# Mutations in a minibinder against ribonuclease P protein subunit p14

Target, ribonuclease P protein subunit p14 from Epinephelini: MSCVEGKNEPAVYQRVVSKNASPYHYMKVCLVLEDESARLSAVELKQFIITGLNSLYGEVGAALNFDLLKYDEDTLTALLRVYSKGLVKLWSSLTLLGSYQNQACAFRVLQVSPYLLALTGNSRELQLD

Starting binder: SKKEIIRIQIKEYVRPLLFIMKKSDENKEDRKIIYEYLKKEDLKTLKKVIKIFKRAFENSNESFIKKLIKRLEYNFKLLQ

All structures and binding effects described here were computed rather than measured.

## Trial 1: p.Gln9Leu

Binder Gln9, in helix 1, hydrogen-bonded to the backbone of target Gly98 and Cys105. The predicted outcome of p.Gln9Leu was a large loss of affinity. Leucine packed on target Ala106 but could not form those hydrogen bonds, which probably explained the cost. The starting design remained the baseline.

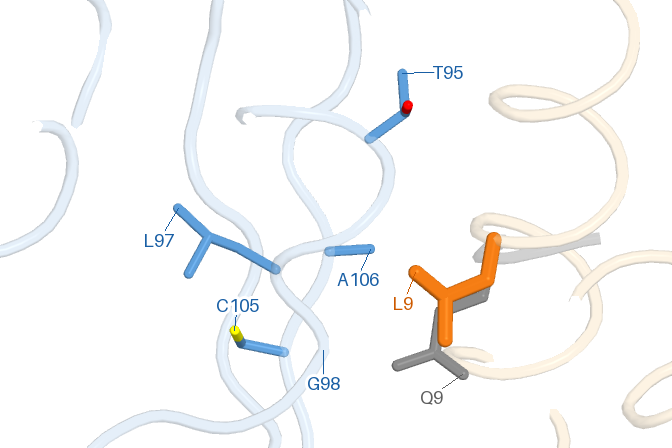
Close-up of p.Gln9Leu near target Gly98, Cys105 and Ala106, with the old side chain gray, the new one orange and target residues blue. Dashes in these pictures mark polar contacts in a single prediction; the description keeps to bonds found in a majority of the models.

## Trial 2: p.Ile5Leu and p.Ile8Thr

In helix 1, Ile5 rested on target Val32, Ala104 and Cys105, and Ile8 on Ala106 and Arg108. Against the baseline, the pair was predicted to be worse. Leu5 kept only target Ala104, and Thr8 only Arg108. Thinner packing was the likely cause, though neither mutation could be singled out.

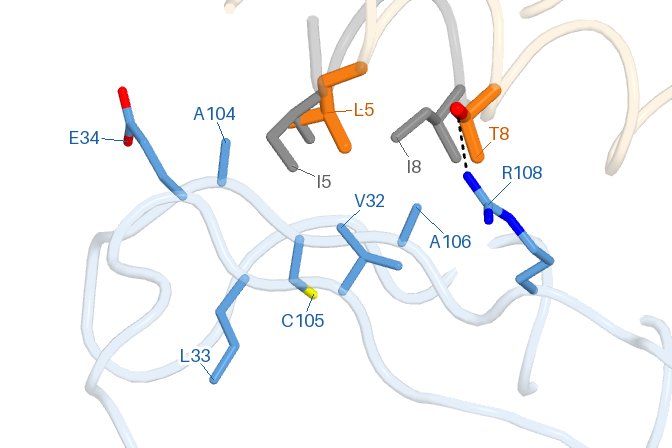
Close-up of p.Ile5Leu and p.Ile8Thr with target Val32, Ala104, Cys105, Ala106 and Arg108.

## Trial 3: p.Ile8Pro

Proline replaced Ile8, which lay against target Ala106 and Arg108. The mutation left modelled binding about as it was and was not kept. Pro8 retained target Ala106, and the pose shifted: binder Ile5 lost its contacts while Ile6 met target Glu34, Ala104 and Cys105. This rearrangement may have compensated.

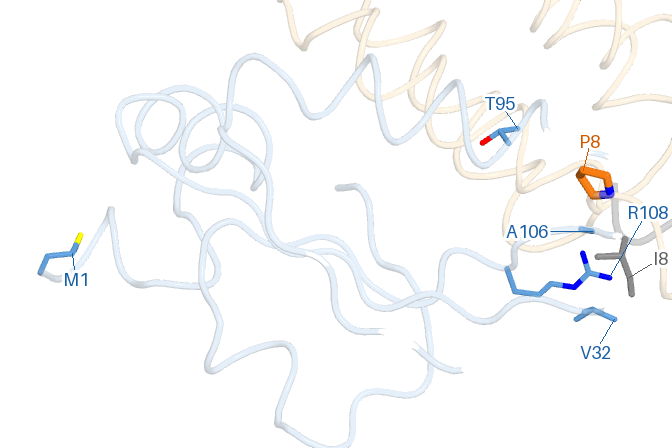
Close-up of p.Ile8Pro with target Val32, Ala106 and Arg108.

## Trial 4: p.Glu12Ala and p.Lys67Glu

Glu12, in helix 1, packed on target Arg108 and hydrogen-bonded to the Val109 backbone, close to the like-charged Glu5. Lys67, in helix 4, lay on target Leu56 and Leu96. With both mutations, the binder's predicted hold loosened greatly. Ala12 only grazed target Thr95 and Phe107, and Glu67 kept just Leu96. The missing hydrogen bond was a plausible cause, but either mutation could have contributed.

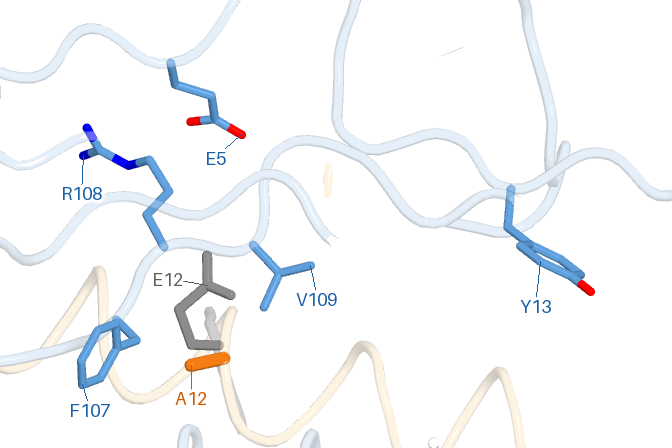
Close-up of p.Glu12Ala with target Glu5, Arg108 and Val109.

## Trial 5: p.Lys23Leu

Binder Lys23, in a loop, brushed target Arg15. The predicted outcome of p.Lys23Leu was essentially no change in affinity. Leucine found no lasting contact, suggesting a peripheral position, and the baseline stood.

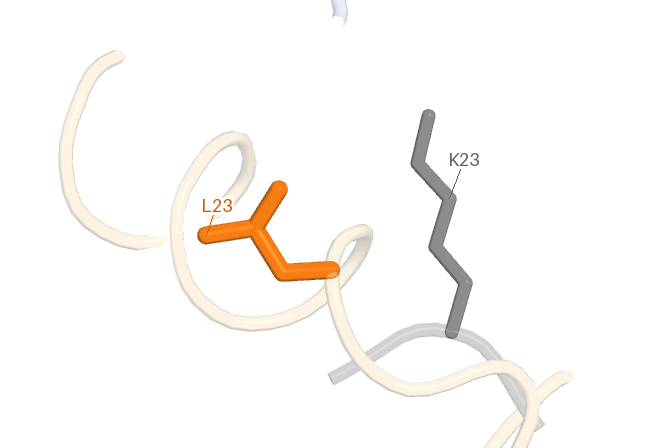
Close-up of p.Lys23Leu, with the old binder laid onto the new pose and no target residue near enough to draw.

## Trial 6: p.Lys2Met and p.Lys23Met

Lys2, in helix 1, lightly touched target Glu34 and Ala104, as Lys23 did target Arg15. The pair was computed to be roughly equivalent to the baseline and was not kept. Met2 settled on target Ala104, apparently adding little, while Met23 had no steady partner.

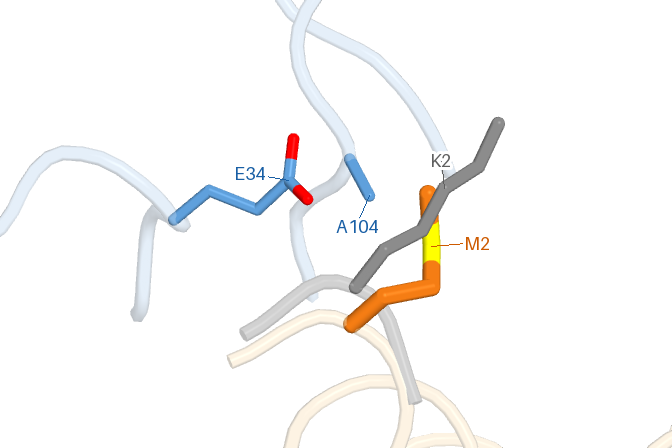
Close-up of p.Lys2Met with target Glu34 and Ala104.

## Trial 7: p.Ile20Val and p.Glu26Val

Neither Ile20, in helix 1, nor Glu26, in a loop, consistently touched the target. Together, the mutations strengthened predicted binding, and both entered the baseline. Val20 just reached target Val88, while Val26 stayed out of contact. These contacts did not explain the gain, and neither mutation was tested alone.

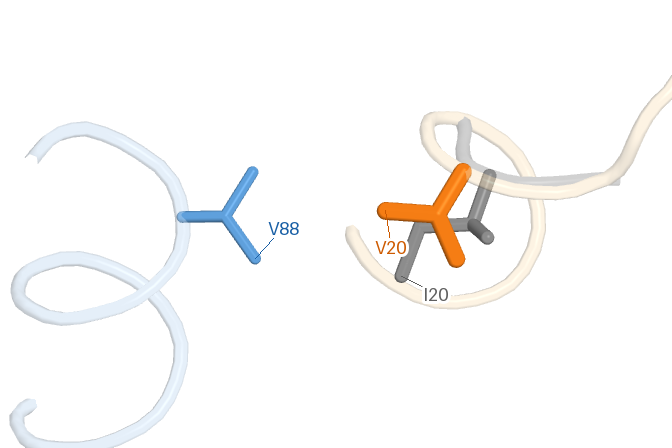
Close-up of p.Ile20Val with target Val88.

## Trial 8: p.Glu12Tyr

Glu12 still lay on target Arg108 and bonded to the Val109 backbone. With p.Glu12Tyr, the modelled hold on the target became far looser. Tyrosine packed on both residues but lacked the hydrogen bond, suggesting that bulk could not replace this polar anchor.

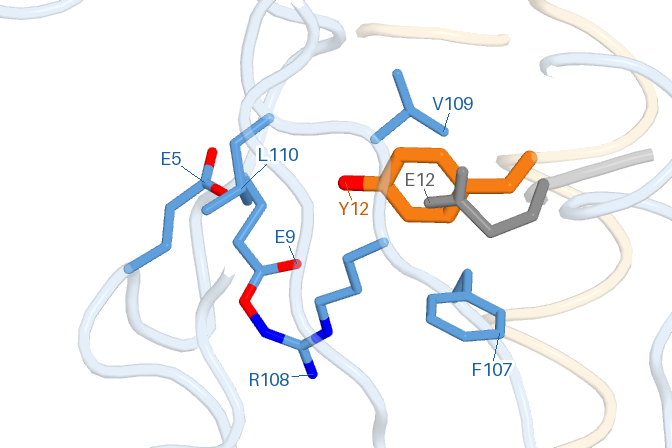
Close-up of p.Glu12Tyr with target Arg108 and Val109.

## Trial 9: p.Ile5Leu and p.Leu68Asn

Ile5 now covered target Val32, Leu33, Glu34, Ala104 and Cys105, while Leu68, in helix 4, packed on Thr95 and Leu96. The predicted outcome was a large loss of affinity. Leu5 lost target Leu33 and Glu34, Asn68 barely reached its partners, and binder Gln9 lost its bond to target Gly98. Polar asparagine probably suited the Leu96 surface poorly, although its effect was not isolated.

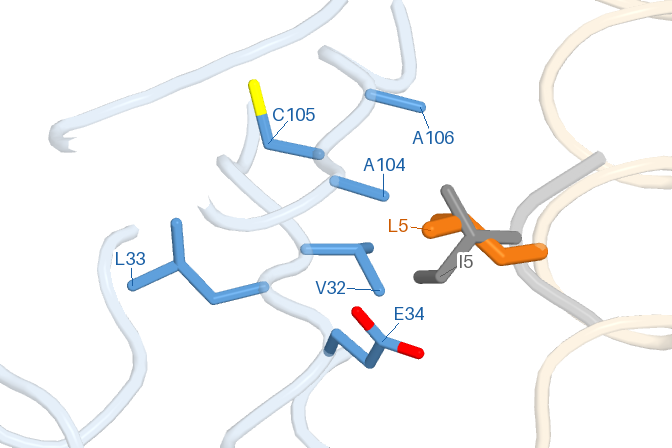
Close-up of p.Ile5Leu with target Val32, Leu33, Glu34, Ala104 and Cys105.

## Trial 10: p.Ile8Ala

Ile8 spanned target Ala106 and Arg108. Relative to the baseline, p.Ile8Ala was predicted to be worse. Alanine only skimmed both, its methyl group probably too short to cover this strand.

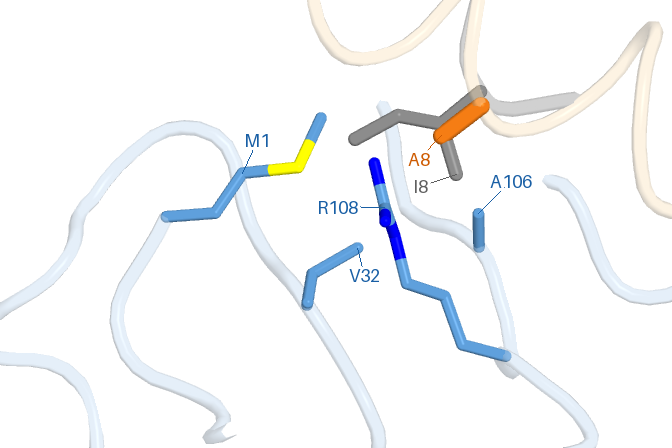
Close-up of p.Ile8Ala with target Ala106 and Arg108.

## Trial 11: p.Glu12Asn

Asparagine replaced Glu12, the partner of target Arg108 and the Val109 backbone. The mutation greatly weakened computed binding. Asn12 instead packed on target Thr95 and bonded to the Phe107 backbone. Like alanine and tyrosine, it missed the Val109 hydrogen bond and lacked a negative charge beside Arg108, so glutamate's reach and charge may both have mattered.

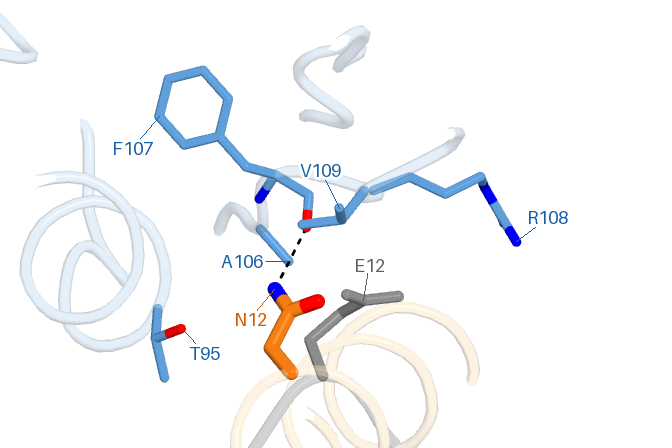
Close-up of p.Glu12Asn with target Thr95, Phe107, Arg108 and Val109.

## Trial 12: p.Ile5Arg and p.Lys67Phe

Ile5 occupied the target patch around Val32 and Ala104, and Lys67 lay across target Leu56 and Leu96. With these mutations, the predicted hold loosened sharply. Phe67 kept both leucines, but Arg5 had no stable contact, and binder Ile8 and Gln9 lost target Ala106 and Gly98, respectively. A charge on a largely nonpolar patch was the likelier problem, though the pairing left this uncertain.

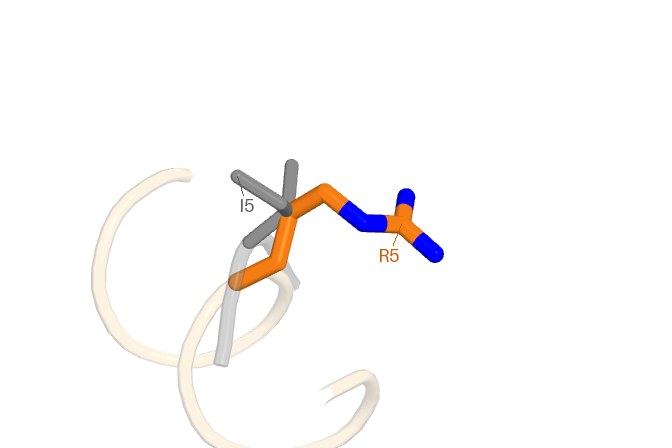
Close-up of p.Ile5Arg, with the old binder laid onto the new pose and no target residue within drawing range.

## Trial 13: p.Ile8Gln

Glutamine took the place of Ile8 over target Ala106 and Arg108. The predicted outcome was a loss of affinity. Gln8 kept both partners, so the contacts alone did not explain it; a polar amide may have been less favorable to bury there.

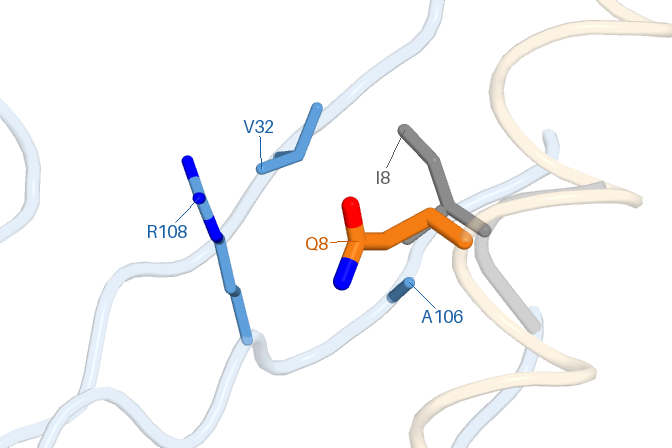
Close-up of p.Ile8Gln with target Val32, Ala106 and Arg108.

## Trial 14: p.Ile5Trp

Ile5 packed against target Val32 to Glu34, Ala104 and Cys105. In the model, p.Ile5Trp was about equal to the baseline, which stayed in place. Trp5 lay on target Val32 and Ala106, while binder Ile8 lost Ala106 and Gln9 lost its Gly98 bond. The large ring, and new packing by binder Leu18 and Phe19, may have offset those losses.

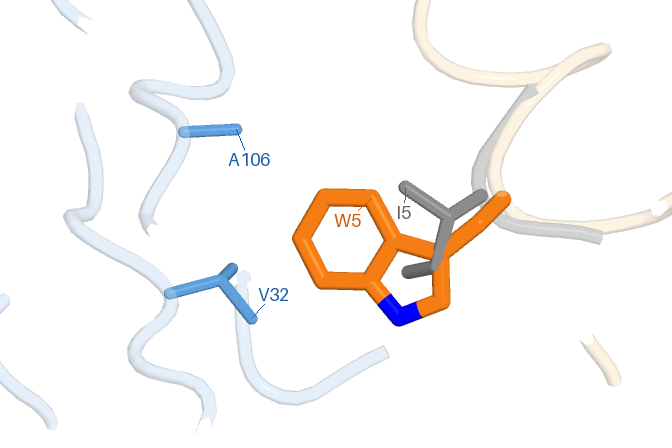
Close-up of p.Ile5Trp with target Val32 and Ala106, the old binder laid onto the new pose.

## Trial 15: p.Ser63Leu

Ser63, in helix 4, had no regular contact with the target. The mutation strengthened predicted binding and joined the baseline. Leu63 reached target Leu56, probably extending the hydrophobic patch already formed by binder Phe64 and Lys67.

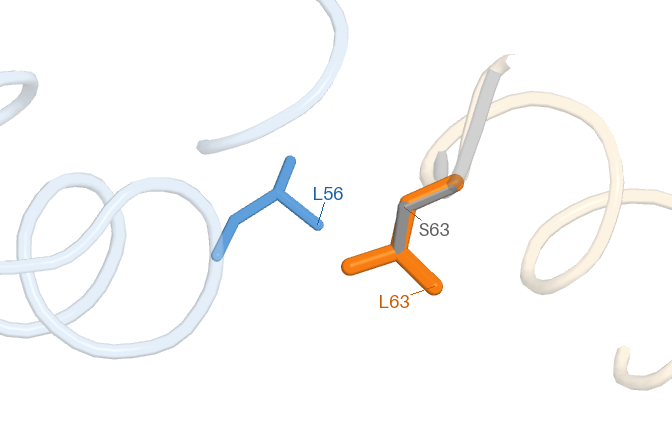
Close-up of p.Ser63Leu with target Leu56.

## Trial 16: p.Leu38Phe

Leu38, in helix 2, made glancing contact with target Pro10. With p.Leu38Phe, the computed hold was about unchanged, and the mutation was dropped. Phe38 packed on target Glu9 and Pro10 and formed a backbone hydrogen bond to Asn8. Contacts with this possibly flexible N-terminal stretch seemed to be worth little.

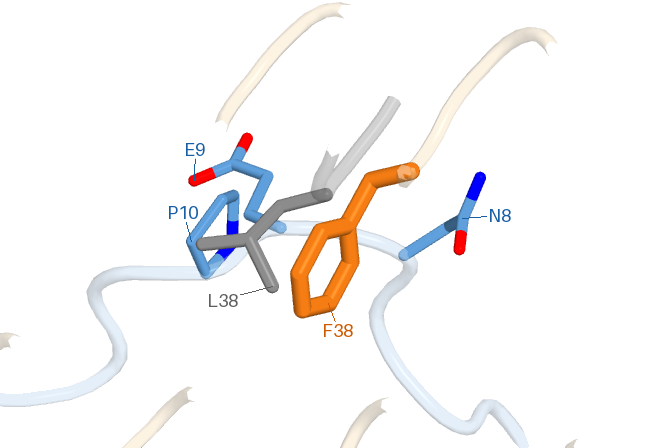
Close-up of p.Leu38Phe with target Asn8, Glu9 and Pro10.

## Trial 17: p.Pro16Leu

Pro16, within helix 1, rested on target Trp91. The predicted outcome of p.Pro16Leu was a gain of affinity, and it was carried forward. Leu16 kept target Trp91 and added Ser92 and Thr95, although binder Leu68 lost Thr95. Leucine probably covered this target helix more fully, and removing proline may also have steadied helix 1.

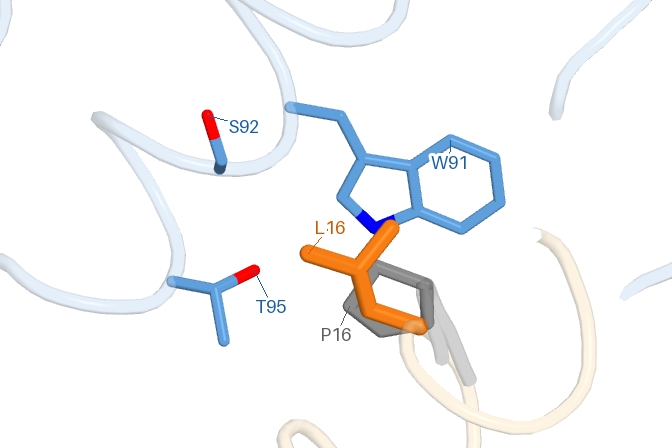
Close-up of p.Pro16Leu with target Trp91, Ser92 and Thr95.

## Trial 18: p.Arg15Lys

Arg15, in helix 1, formed a salt bridge with target Glu5 and packed on Ala11. Against the baseline, p.Arg15Lys was predicted to be roughly equivalent, so arginine stayed. Lysine bonded to the target Val109 backbone instead, apparently an even trade.

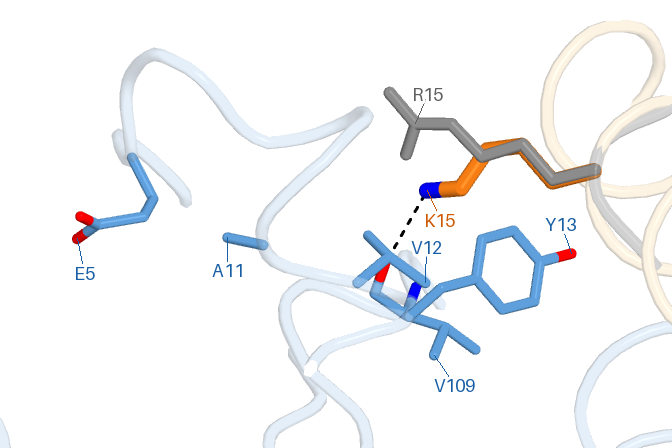
Close-up of p.Arg15Lys with target Glu5, Ala11 and Val109.

## The best design and what the target favors

The best design came from trial 17 and carried p.Pro16Leu, p.Ile20Val, p.Glu26Val and p.Ser63Leu. It was predicted to bind far better than the starting design, with a confidently modelled interface.

Final binder: SKKEIIRIQIKEYVRLLLFVMKKSDVNKEDRKIIYEYLKKEDLKTLKKVIKIFKRAFENSNELFIKKLIKRLEYNFKLLQ

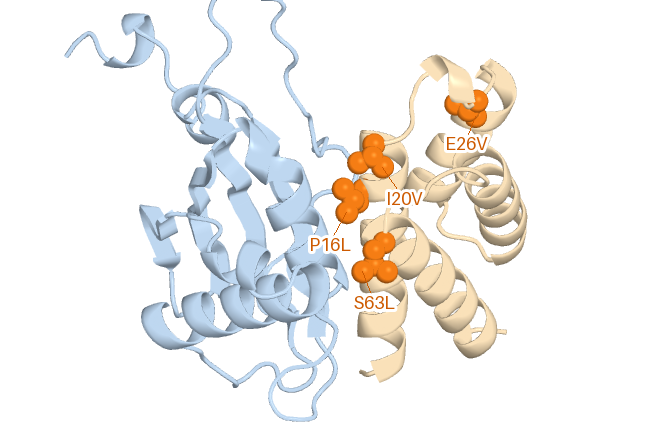
The final complex, with the target pale blue, the binder pale orange and side chains that differ from the start as orange spheres.

The predictions favored polar anchors in helix 1: Gln9 for the backbone of target Gly98 and Cys105, and Glu12 for the Val109 backbone beside Arg108. Nearby, they favored nonpolar side chains at binder positions 5 and 8, covering the strands around target Val32 and Ala106. Isoleucine served at both; tryptophan at 5 and proline at 8 were tolerated with rearranged contacts.

On the target's helices, they favored binder Leu16 against Trp91 and Leu63 against Leu56. Binder Tyr13, Phe19, Val20, Phe64, Lys67, Leu68 and Arg71 completed this face, though none was tested alone. Binder position 15 accepted either arginine or lysine, and mutations at 2, 23 and 38 offered no predicted gain.

The predictions argued against replacing Gln9 or Glu12, and against alanine or a polar residue at position 8. On the weaker evidence of paired mutations, they also discouraged leucine or arginine at 5 and asparagine at 68.